Scientist: The target is the arsenical resistance operon repressor from Bacillus subtilis.

Target sequence: MDETKSELLRKYEQKFKALADQKRLEIMYELCQRGKTCVCDLTEIFEVTQSKLSYHLKILLDANLITKETKGTWSYYDLNDEEVNGLLSEELCCIFRKKGEGDCC

Starting binder sequence: NPPPGSLAGRLIRLRTVAKLMVRKLSKLIKAGEYSYMSEAEMEEIMAELGVEDPLTKRNFRENLKKVLSQ

Predicted structure:
């Protein structure tokens, strides 16, 4: 297996590793439903410390499954629709489709 | 165990698929072998996800093949 194909496989392994956790899937679902959401709201929703939430957010961000925007002192996160849709079947994309963007869910 | 069609059930199934994909990709990377999931394994994953429409099954298979062949 050549090195370029190996690097591509490692990127996809990272993405599926990020999806292989219940808390991270719940975070992605919440982002899907709310749209762009600040870290403060996410800590309140999941009732966890910001450091525990940030651990999961970093894994998702490094896997390119979510995006981050910093506005002033606040960090905002959103689902990376294009990346998620490219990895998952139509049925799974329905779980993460934003409210009002389709007939699924 | 939550009902299969519920949100909680769908998330559990997605996690299961993700774990299977990690296992397969890790074997491919470590062994240096280009090997894709068997048709039986692919059917198992699609059944776990509730994918039954033939066109959707074909698209799922084609997307996975593209990922592994690139």
């Amino acid at each position: 297996m050549d090195e370029t194909k190996s690097e591509l496989l490692r990127k996809y392994e990272q993405k599926f590793k990020a999806l292989a956790d219940q808390k991270r899937l719940e975070i992605m679902y919440e982002l899907c439903q709310r749209g762009k959401t600040c870290v403060c709201d996410l800590t309140e929703i999941f009732e966890v410390t910001q450091s525990k939430l940030s651990y999961h957010l970093k894994i998702l961000l490094d896997a390119n499954l979510i995006t981050k925007e910093t506005k002033g002192t606040w960090s905002y996160y959103d689902l990376n629709d294009e990346e998620v849709n490219g990895l998952l079947s139509e049925e799974l994309c329905c779980i993460f489709r934003k409210k009002g963007e389709g007939d699924c869910c | 165990n939550p009902p299969p069609g519920s949100l909680a059930g769908r998330l559990i199934r997605l996690r299961t698929v993700a774990k299977l994909m990690v296992r397969k990709l890790s074997k491919l990377i470590k062994a240096g072998e280009y090997s894709y999931m068997s048709e039986a394994e692919m059917e198992e994953i699609m059944a776990e996800l509730g994918v039954e429409d033939p066109l959707t099954k074909r698209n799922f298979r084609e997307n996975l093949k593209k990922v592994l062949s690139q």

Colleague: Every structure and binding change we discuss comes from a computational model judging predicted interfaces, not from measurement.

Scientist: Tell me whether the binder swaps Met21Leu, Val22Thr and Asn59Gln together raise, lower or preserve binding.

Colleague: They lower it, by prediction. Binder Met21 and Val22 both lie against target Phe16, with Val22 also reaching Lys17, while binder Asn59 has no steady partner. Reshaping that hydrophobic cover and adding a hydroxyl may suit the ring poorly, but the mutant cannot be placed reliably. The starting design remains the incumbent, our best so far.

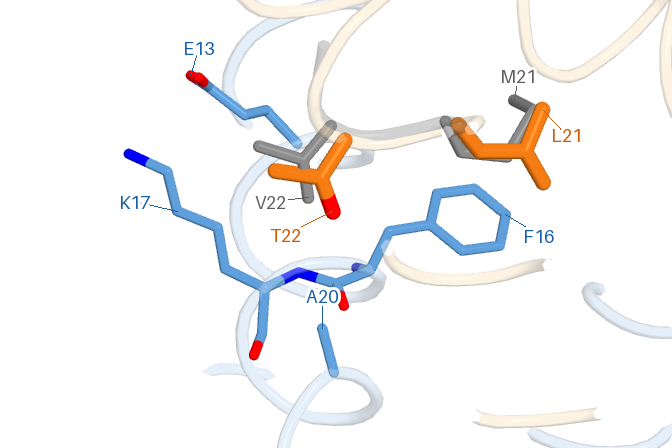
Binder swaps Val22Thr and Met21Leu with target Glu13, Phe16, Lys17 and Ala20, showing old side chains in gray, new ones in orange and target residues in blue. These views use one predicted model apiece and draw its polar contacts as dashes; the description keeps to bonds found in a majority of the models.

Scientist: Does Ser26Tyr reduce the binder's affinity?

Colleague: Yes, predicted affinity falls sharply. Binder Ser26 hydrogen-bonds to target Glu13. Tyrosine also has a hydroxyl, but at the end of a bulky ring that may not fit there. With no trustworthy pose for the mutant, that is only an inference.

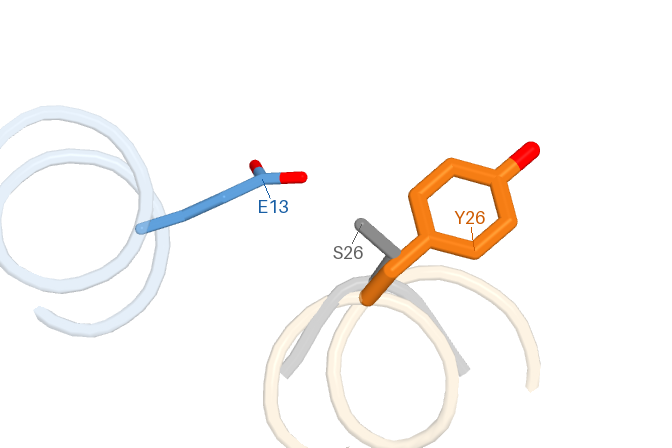
Binder swap Ser26Tyr with target Glu13.

Scientist: Relative to the incumbent, would Arg15Thr, Val22Tyr and Leu49Met raise or lower binding?

Colleague: Neither; binding is expected to stay about the same. Binder Thr15 keeps target Ala20 and Asp21 but loses Gln22, hydrogen bond included. Binder Tyr22 adds target Glu13 to Phe16 and Lys17, and binder Met49 trades target Leu92 for Ile95 and Phe96. Gains and losses may cancel, and the incumbent stays.

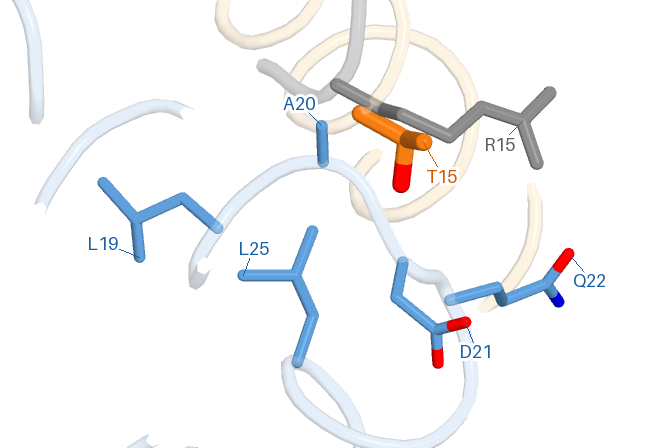
Binder swap Arg15Thr with target Ala20, Asp21 and Gln22.

Scientist: How does Ile29Ala affect the thermodynamic favorability of binding?

Colleague: It goes down in the model. Binder Ile29 rests against target Leu9, Arg10 and Glu13. Alanine is probably too short to cover the leucine and the carbon stems of its charged neighbors, though the mutant's placement is uncertain.

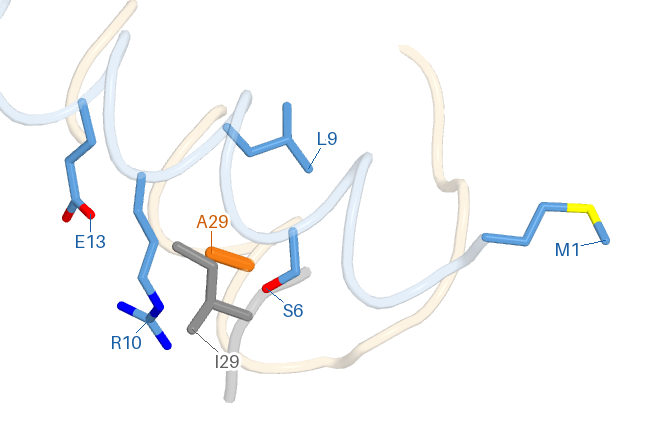
Binder swap Ile29Ala with target Leu9, Arg10 and Glu13.

Scientist: Does Arg15Met weaken the interaction?

Colleague: No, the predicted interaction is essentially unaffected. Binder Met15 still touches target Ala20, Asp21 and Gln22, without arginine's hydrogen bond to Gln22. That bond looks dispensable, although new ones from binder Ser35 to target Lys5 and binder Asn63 to the target's Gly86 backbone may compensate. The swap is not kept.

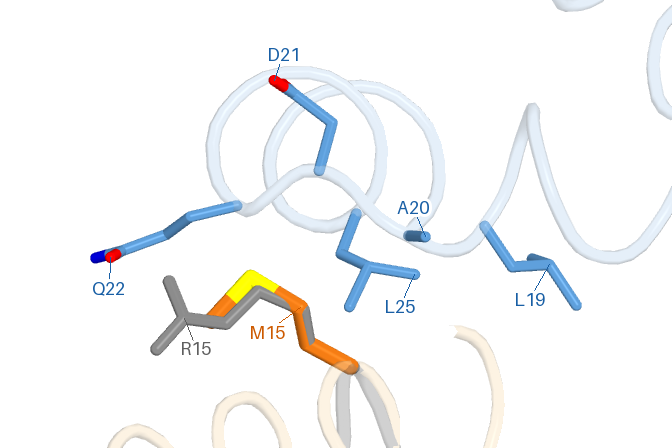
Binder swap Arg15Met with target Ala20, Asp21 and Gln22.

Scientist: Consider Leu25Met with Gly32Ser. Does the pair raise, lower or preserve binding?

Colleague: It preserves computed binding, so the incumbent stands. Binder Met25 keeps target Tyr12 and Glu13 but loses Phe16. Where glycine only grazes target Met1, binder Ser32 contacts Met1 and Lys5, with a backbone hydrogen bond to the lysine. The pose also shifts, moving binder Leu49 from target Leu92 onto Phe16, which may offset the loss.

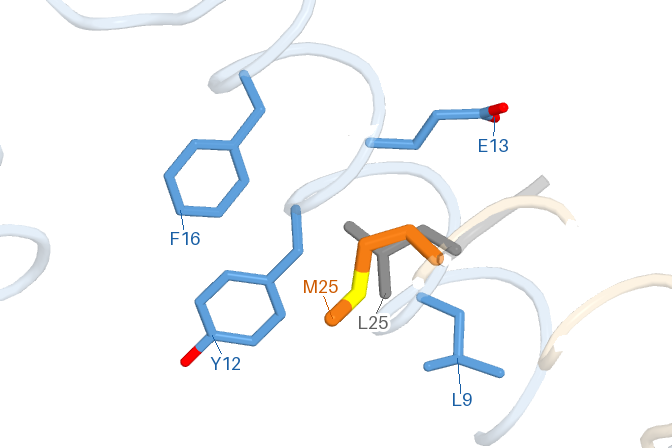
Binder swap Leu25Met with target Tyr12, Glu13 and Phe16.

Scientist: Tell me whether Ala18Leu, Leu25Ile and Leu49Tyr raise, lower or preserve binding.

Colleague: They lower predicted binding greatly, leaving no dependable pose. In the incumbent, binder Ala18 nestles against target Phe16, Leu19 and Ala20, binder Leu25 against target Tyr12, Glu13 and Phe16, and binder Leu49 against target Leu92. Leucine could overcrowd the alanine's site, but the three swaps cannot be separated here.

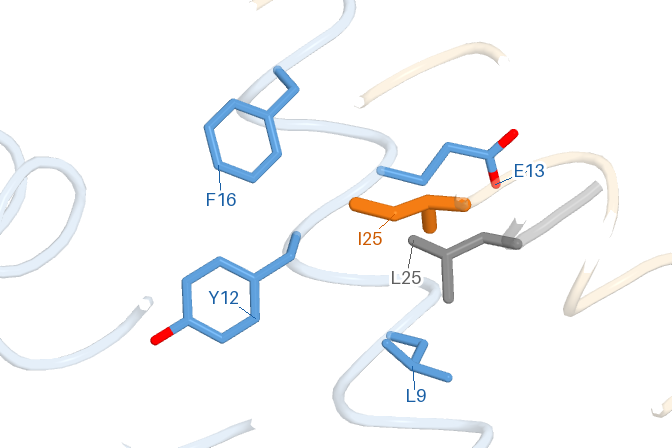
Binder swap Leu25Ile with target Tyr12, Glu13 and Phe16.

Scientist: Do Val22Leu, Leu25Tyr and Ile29Tyr reduce affinity?

Colleague: Yes, modelled affinity drops steeply. The original residues form a ridge on the binder's first helix, lying along the target helix from Leu9 to Lys17. Enlarging them all may hold the helices apart, though no reliable structure emerges to show it.

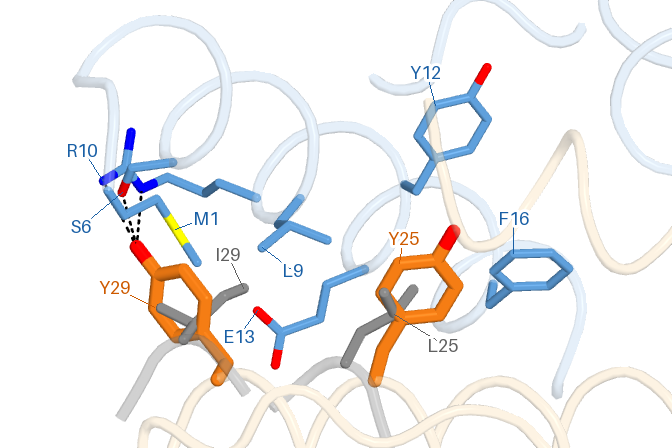
Binder swaps Ile29Tyr and Leu25Tyr with target Leu9, Arg10, Tyr12, Glu13 and Phe16.

Scientist: Against the incumbent, would Leu11Thr, Arg15Val and Leu28Phe be expected to raise or lower binding?

Colleague: Lower it, the prediction says. Binder Thr11 replaces leucine's glancing contacts with a hydrogen bond to target Gln22 and packing against target Leu25 and Ile95. Binder Val15 exchanges target Gln22 for Leu25, and binder Phe28 finds no steady partner where leucine brushes target Met1 and Leu9. Binder Leu49 also loses target Leu92. These mixed changes don't clearly explain the decline.

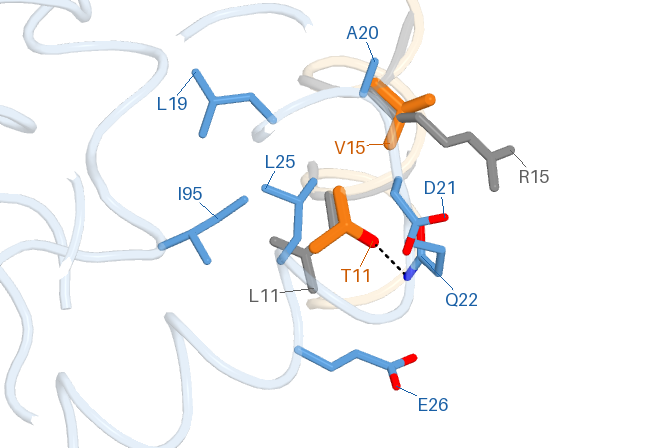
Binder swaps Arg15Val and Leu11Thr with target Ala20, Asp21, Gln22, Leu25 and Ile95.

Scientist: How is the favorability of binding affected by Lys19Phe, Ile29Met and Val51Tyr?

Colleague: It is about unchanged in the model, so none is kept. Binder position 19 only skims target Ala20 either way, and binder Met29 retains isoleucine's partners, as a similarly sized hydrophobic residue might. Binder Tyr51 settles on target Leu92, whereas valine just grazes Glu91. Binder Val17 gains that leucine too, but binder Leu49 leaves it, so the packing may simply be redistributed.

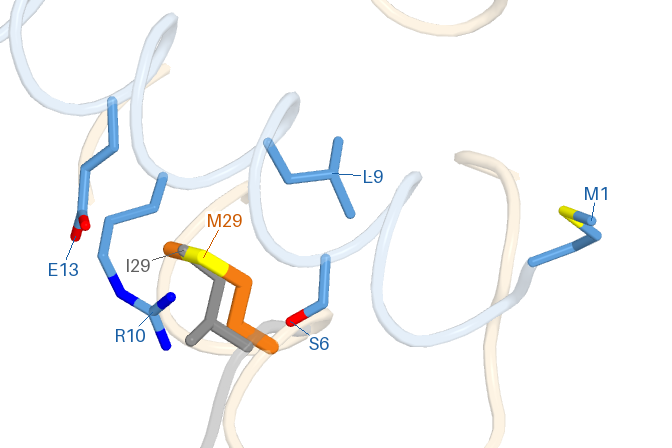
Binder swap Ile29Met with target Leu9, Arg10 and Glu13.

Scientist: Does Leu11Asp weaken the interaction?

Colleague: Yes, it is predicted to weaken it severely, and the mutant has no convincing pose. Binder Leu11 only lightly touches target Gln22, Leu25, Glu26, Ile95 and Phe96, but that neighborhood is largely hydrophobic and includes an acid. Aspartate would probably pay for shedding water and be repelled by Glu26.

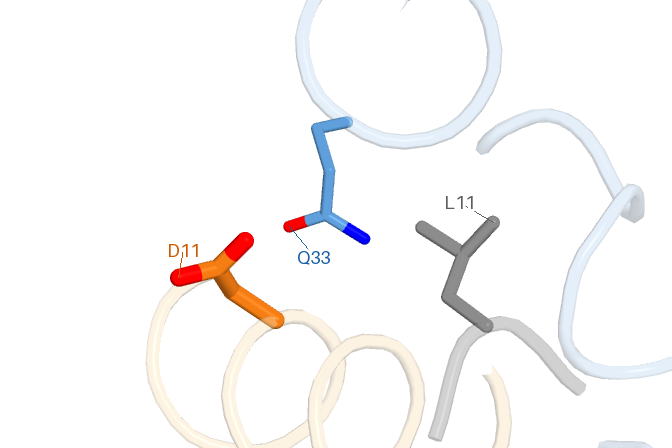
Binder swap Leu11Asp with target Gln33, the old binder laid onto the new pose.

Scientist: Consider Leu11His with Tyr34Gln. Do they raise, lower or preserve binding?

Colleague: They lower computed binding by a wide margin. Histidine brings a polar ring to that same oily neighborhood, while glutamine removes the binder ring that leans on target Lys5. Either could matter, and the mutant's contacts are too uncertain to say which.

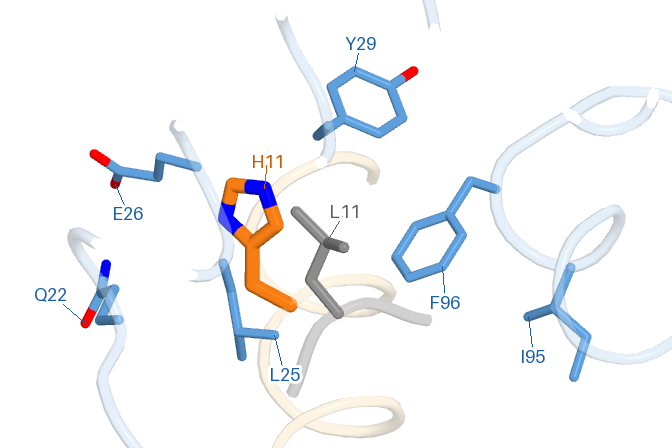
Binder swap Leu11His with target Gln22, Leu25, Glu26, Ile95 and Phe96.

Scientist: Tell me whether Ile12Ala and Leu49Tyr raise, lower or preserve binding.

Colleague: They raise predicted binding greatly, and this mutant becomes the incumbent. Binder Ile12 grazes target Gln22 and binder Leu49 lies on target Leu92, yet neither replacement has a steady target contact, so their own contacts don't explain the gain. It may be indirect: binder Val17 now meets target Leu92, and target Glu91 gains a salt bridge from binder Arg58 and a hydrogen bond from binder Asn59. The bond from binder Ser26 to target Glu13 disappears.

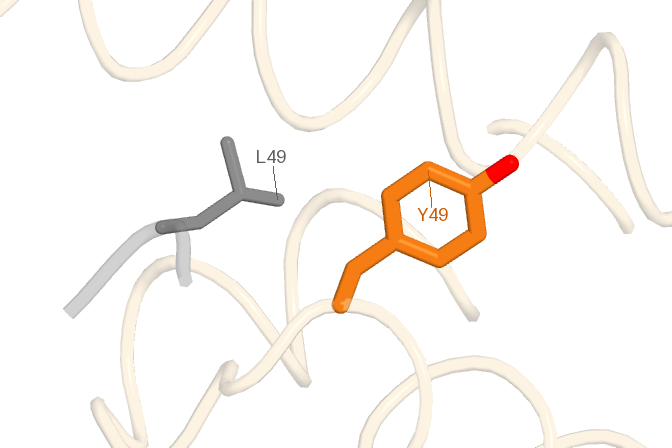
Binder swap Leu49Tyr, the old binder laid onto the new pose, with no target residue close enough to draw.

Scientist: Does Ile29Leu reduce this new incumbent's affinity?

Colleague: No, predicted affinity increases slightly, and the swap is carried forward. Binder Leu29 keeps target Leu9 and Arg10 and exchanges Glu13 for Ser6. Leucine offers the same hydrophobic bulk with different branching and generally suits helices better, which might give it a small edge.

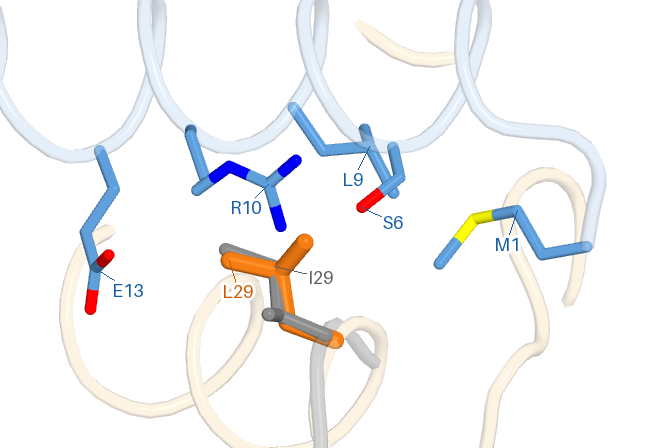
Binder swap Ile29Leu with target Ser6, Leu9, Arg10 and Glu13.

Scientist: Relative to the incumbent, would Gln70Val raise or lower binding?

Colleague: It is expected to lower it, so glutamine stays. Binder Gln70, at the chain's end, lies against target Tyr12, and the shorter valine makes no lasting contact. Losing that cover on the ring may outweigh gains elsewhere, such as binder Leu28 meeting target Leu9.

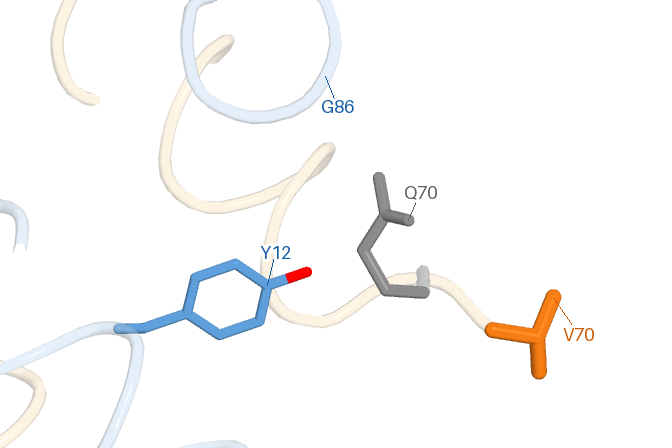
Binder swap Gln70Val with target Tyr12 and Gly86.

Scientist: What do Ala12Ile, Asn59Leu and Asn63Gln do to the favorability of binding?

Colleague: It goes up slightly in the model, and all three enter the incumbent. Restored binder Ile12 brushes target Gln22, to which binder Arg15 gains a hydrogen bond. Binder Leu59 gives up a hydrogen bond to target Glu91 but packs against Glu91 and Leu92. Binder Gln63 keeps the bonds to the target backbone at Leu87 and Ser89, loses asparagine's other Ser89 contacts and reaches target Phe16. The extra packing may help, but no single swap can take the credit.

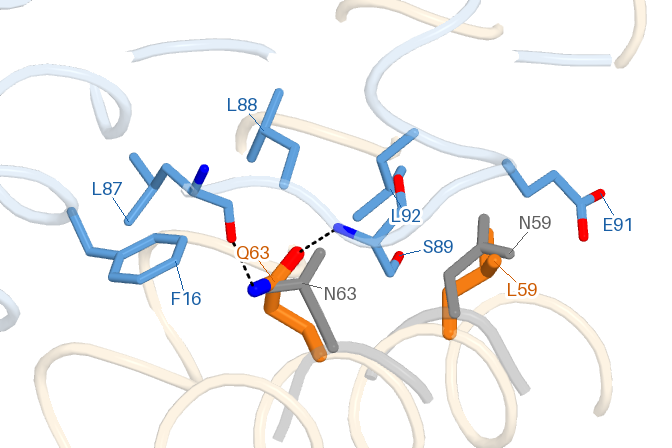
Binder swaps Asn63Gln and Asn59Leu with target Phe16, Leu87, Ser89, Glu91 and Leu92.

Scientist: Do Leu29Ile and Gln63Asn weaken the interaction?

Colleague: No, the computed interaction hardly changes, and the incumbent stays. Binder Ile29 loses target Ser6, while binder Asn63 gives up target Phe16 and recovers its Ser89 contacts. Both amides bond to the same stretch of target backbone, and both residues at binder position 29 cover target Leu9, which may be why either pairing serves.

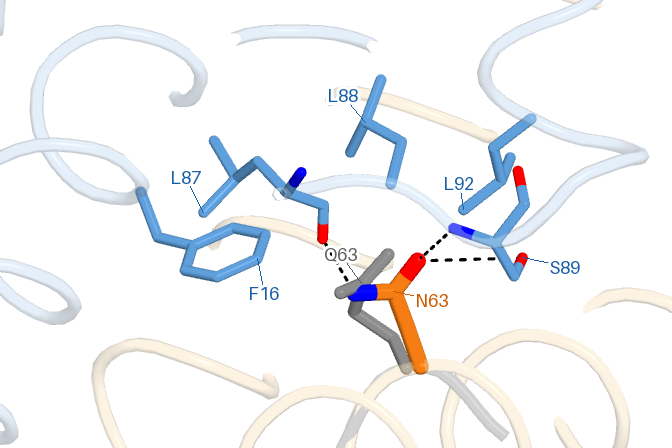
Binder swap Gln63Asn with target Phe16, Leu87, Leu88 and Ser89.

Scientist: Consider Leu68Asp. Does it raise, lower or preserve binding?

Colleague: It preserves predicted binding and is not adopted. Binder Leu68 only skims target Lys5 and Leu9, and aspartate has no steady partner. Unlike at binder position 11, the charge can presumably remain in water.

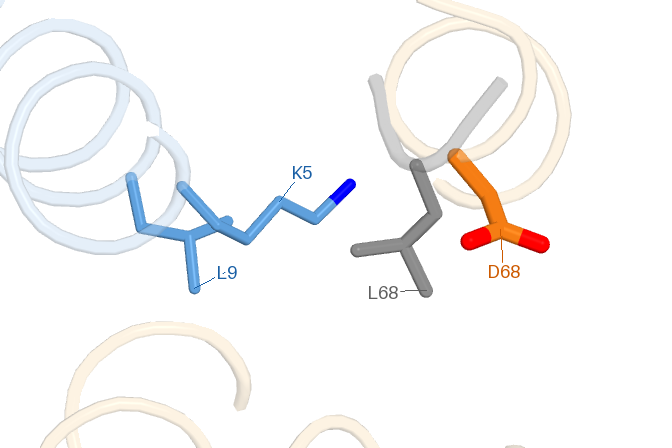
Binder swap Leu68Asp with target Lys5 and Leu9.

Scientist: Which design is best overall?

Colleague: The incumbent carrying Ile29Leu, Leu49Tyr, Asn59Leu and Asn63Gln. It is predicted to bind far better than the start, with a confidently modelled interface.

Final binder sequence: NPPPGSLAGRLIRLRTVAKLMVRKLSKLLKAGEYSYMSEAEMEEIMAEYGVEDPLTKRLFREQLKKVLSQ

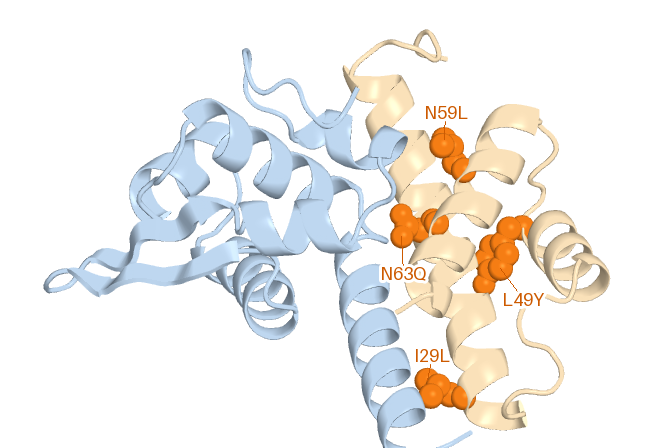
The whole final complex, with the target pale blue, the binder pale orange and side chains that differ from the start as orange spheres.

Scientist: So what does this target want from a binder?

Colleague: The predictions favor a mostly hydrophobic face on the binder's first helix. Binder Leu14 and Val17 meet the target patch around Leu92, with Leu14 extending to target Leu25, Leu88, Ile95 and Phe96. A small Ala18 and nonpolar Met21 and Val22 on the binder surround target Phe16. Medium-sized hydrophobic residues at binder positions 25 and 29 cover target Leu9, Tyr12 and Glu13, while binder position 15 accepts arginine or methionine.

They also favor engaging the binder's third helix, with positive Arg58 opposite target Glu91, Leu59 against target Leu92, and both an amide at 63 and Lys66 bonding to the target backbone between Asn85 and Ser89. Binder Val67 and Gln70 cover target Tyr12. Binder Tyr49 is worth keeping, since the large gain survives the return of Ile12, but it is never tested alone and also appears in a much poorer mutant.

On the binder, the predictions argue against aspartate at 11, tyrosine at 26, alanine at 29 and valine at 70. More tentatively, because the evidence comes from combined swaps, they discourage other polar residues at 11, added bulk at 18, and enlarging 22, 25 and 29 together.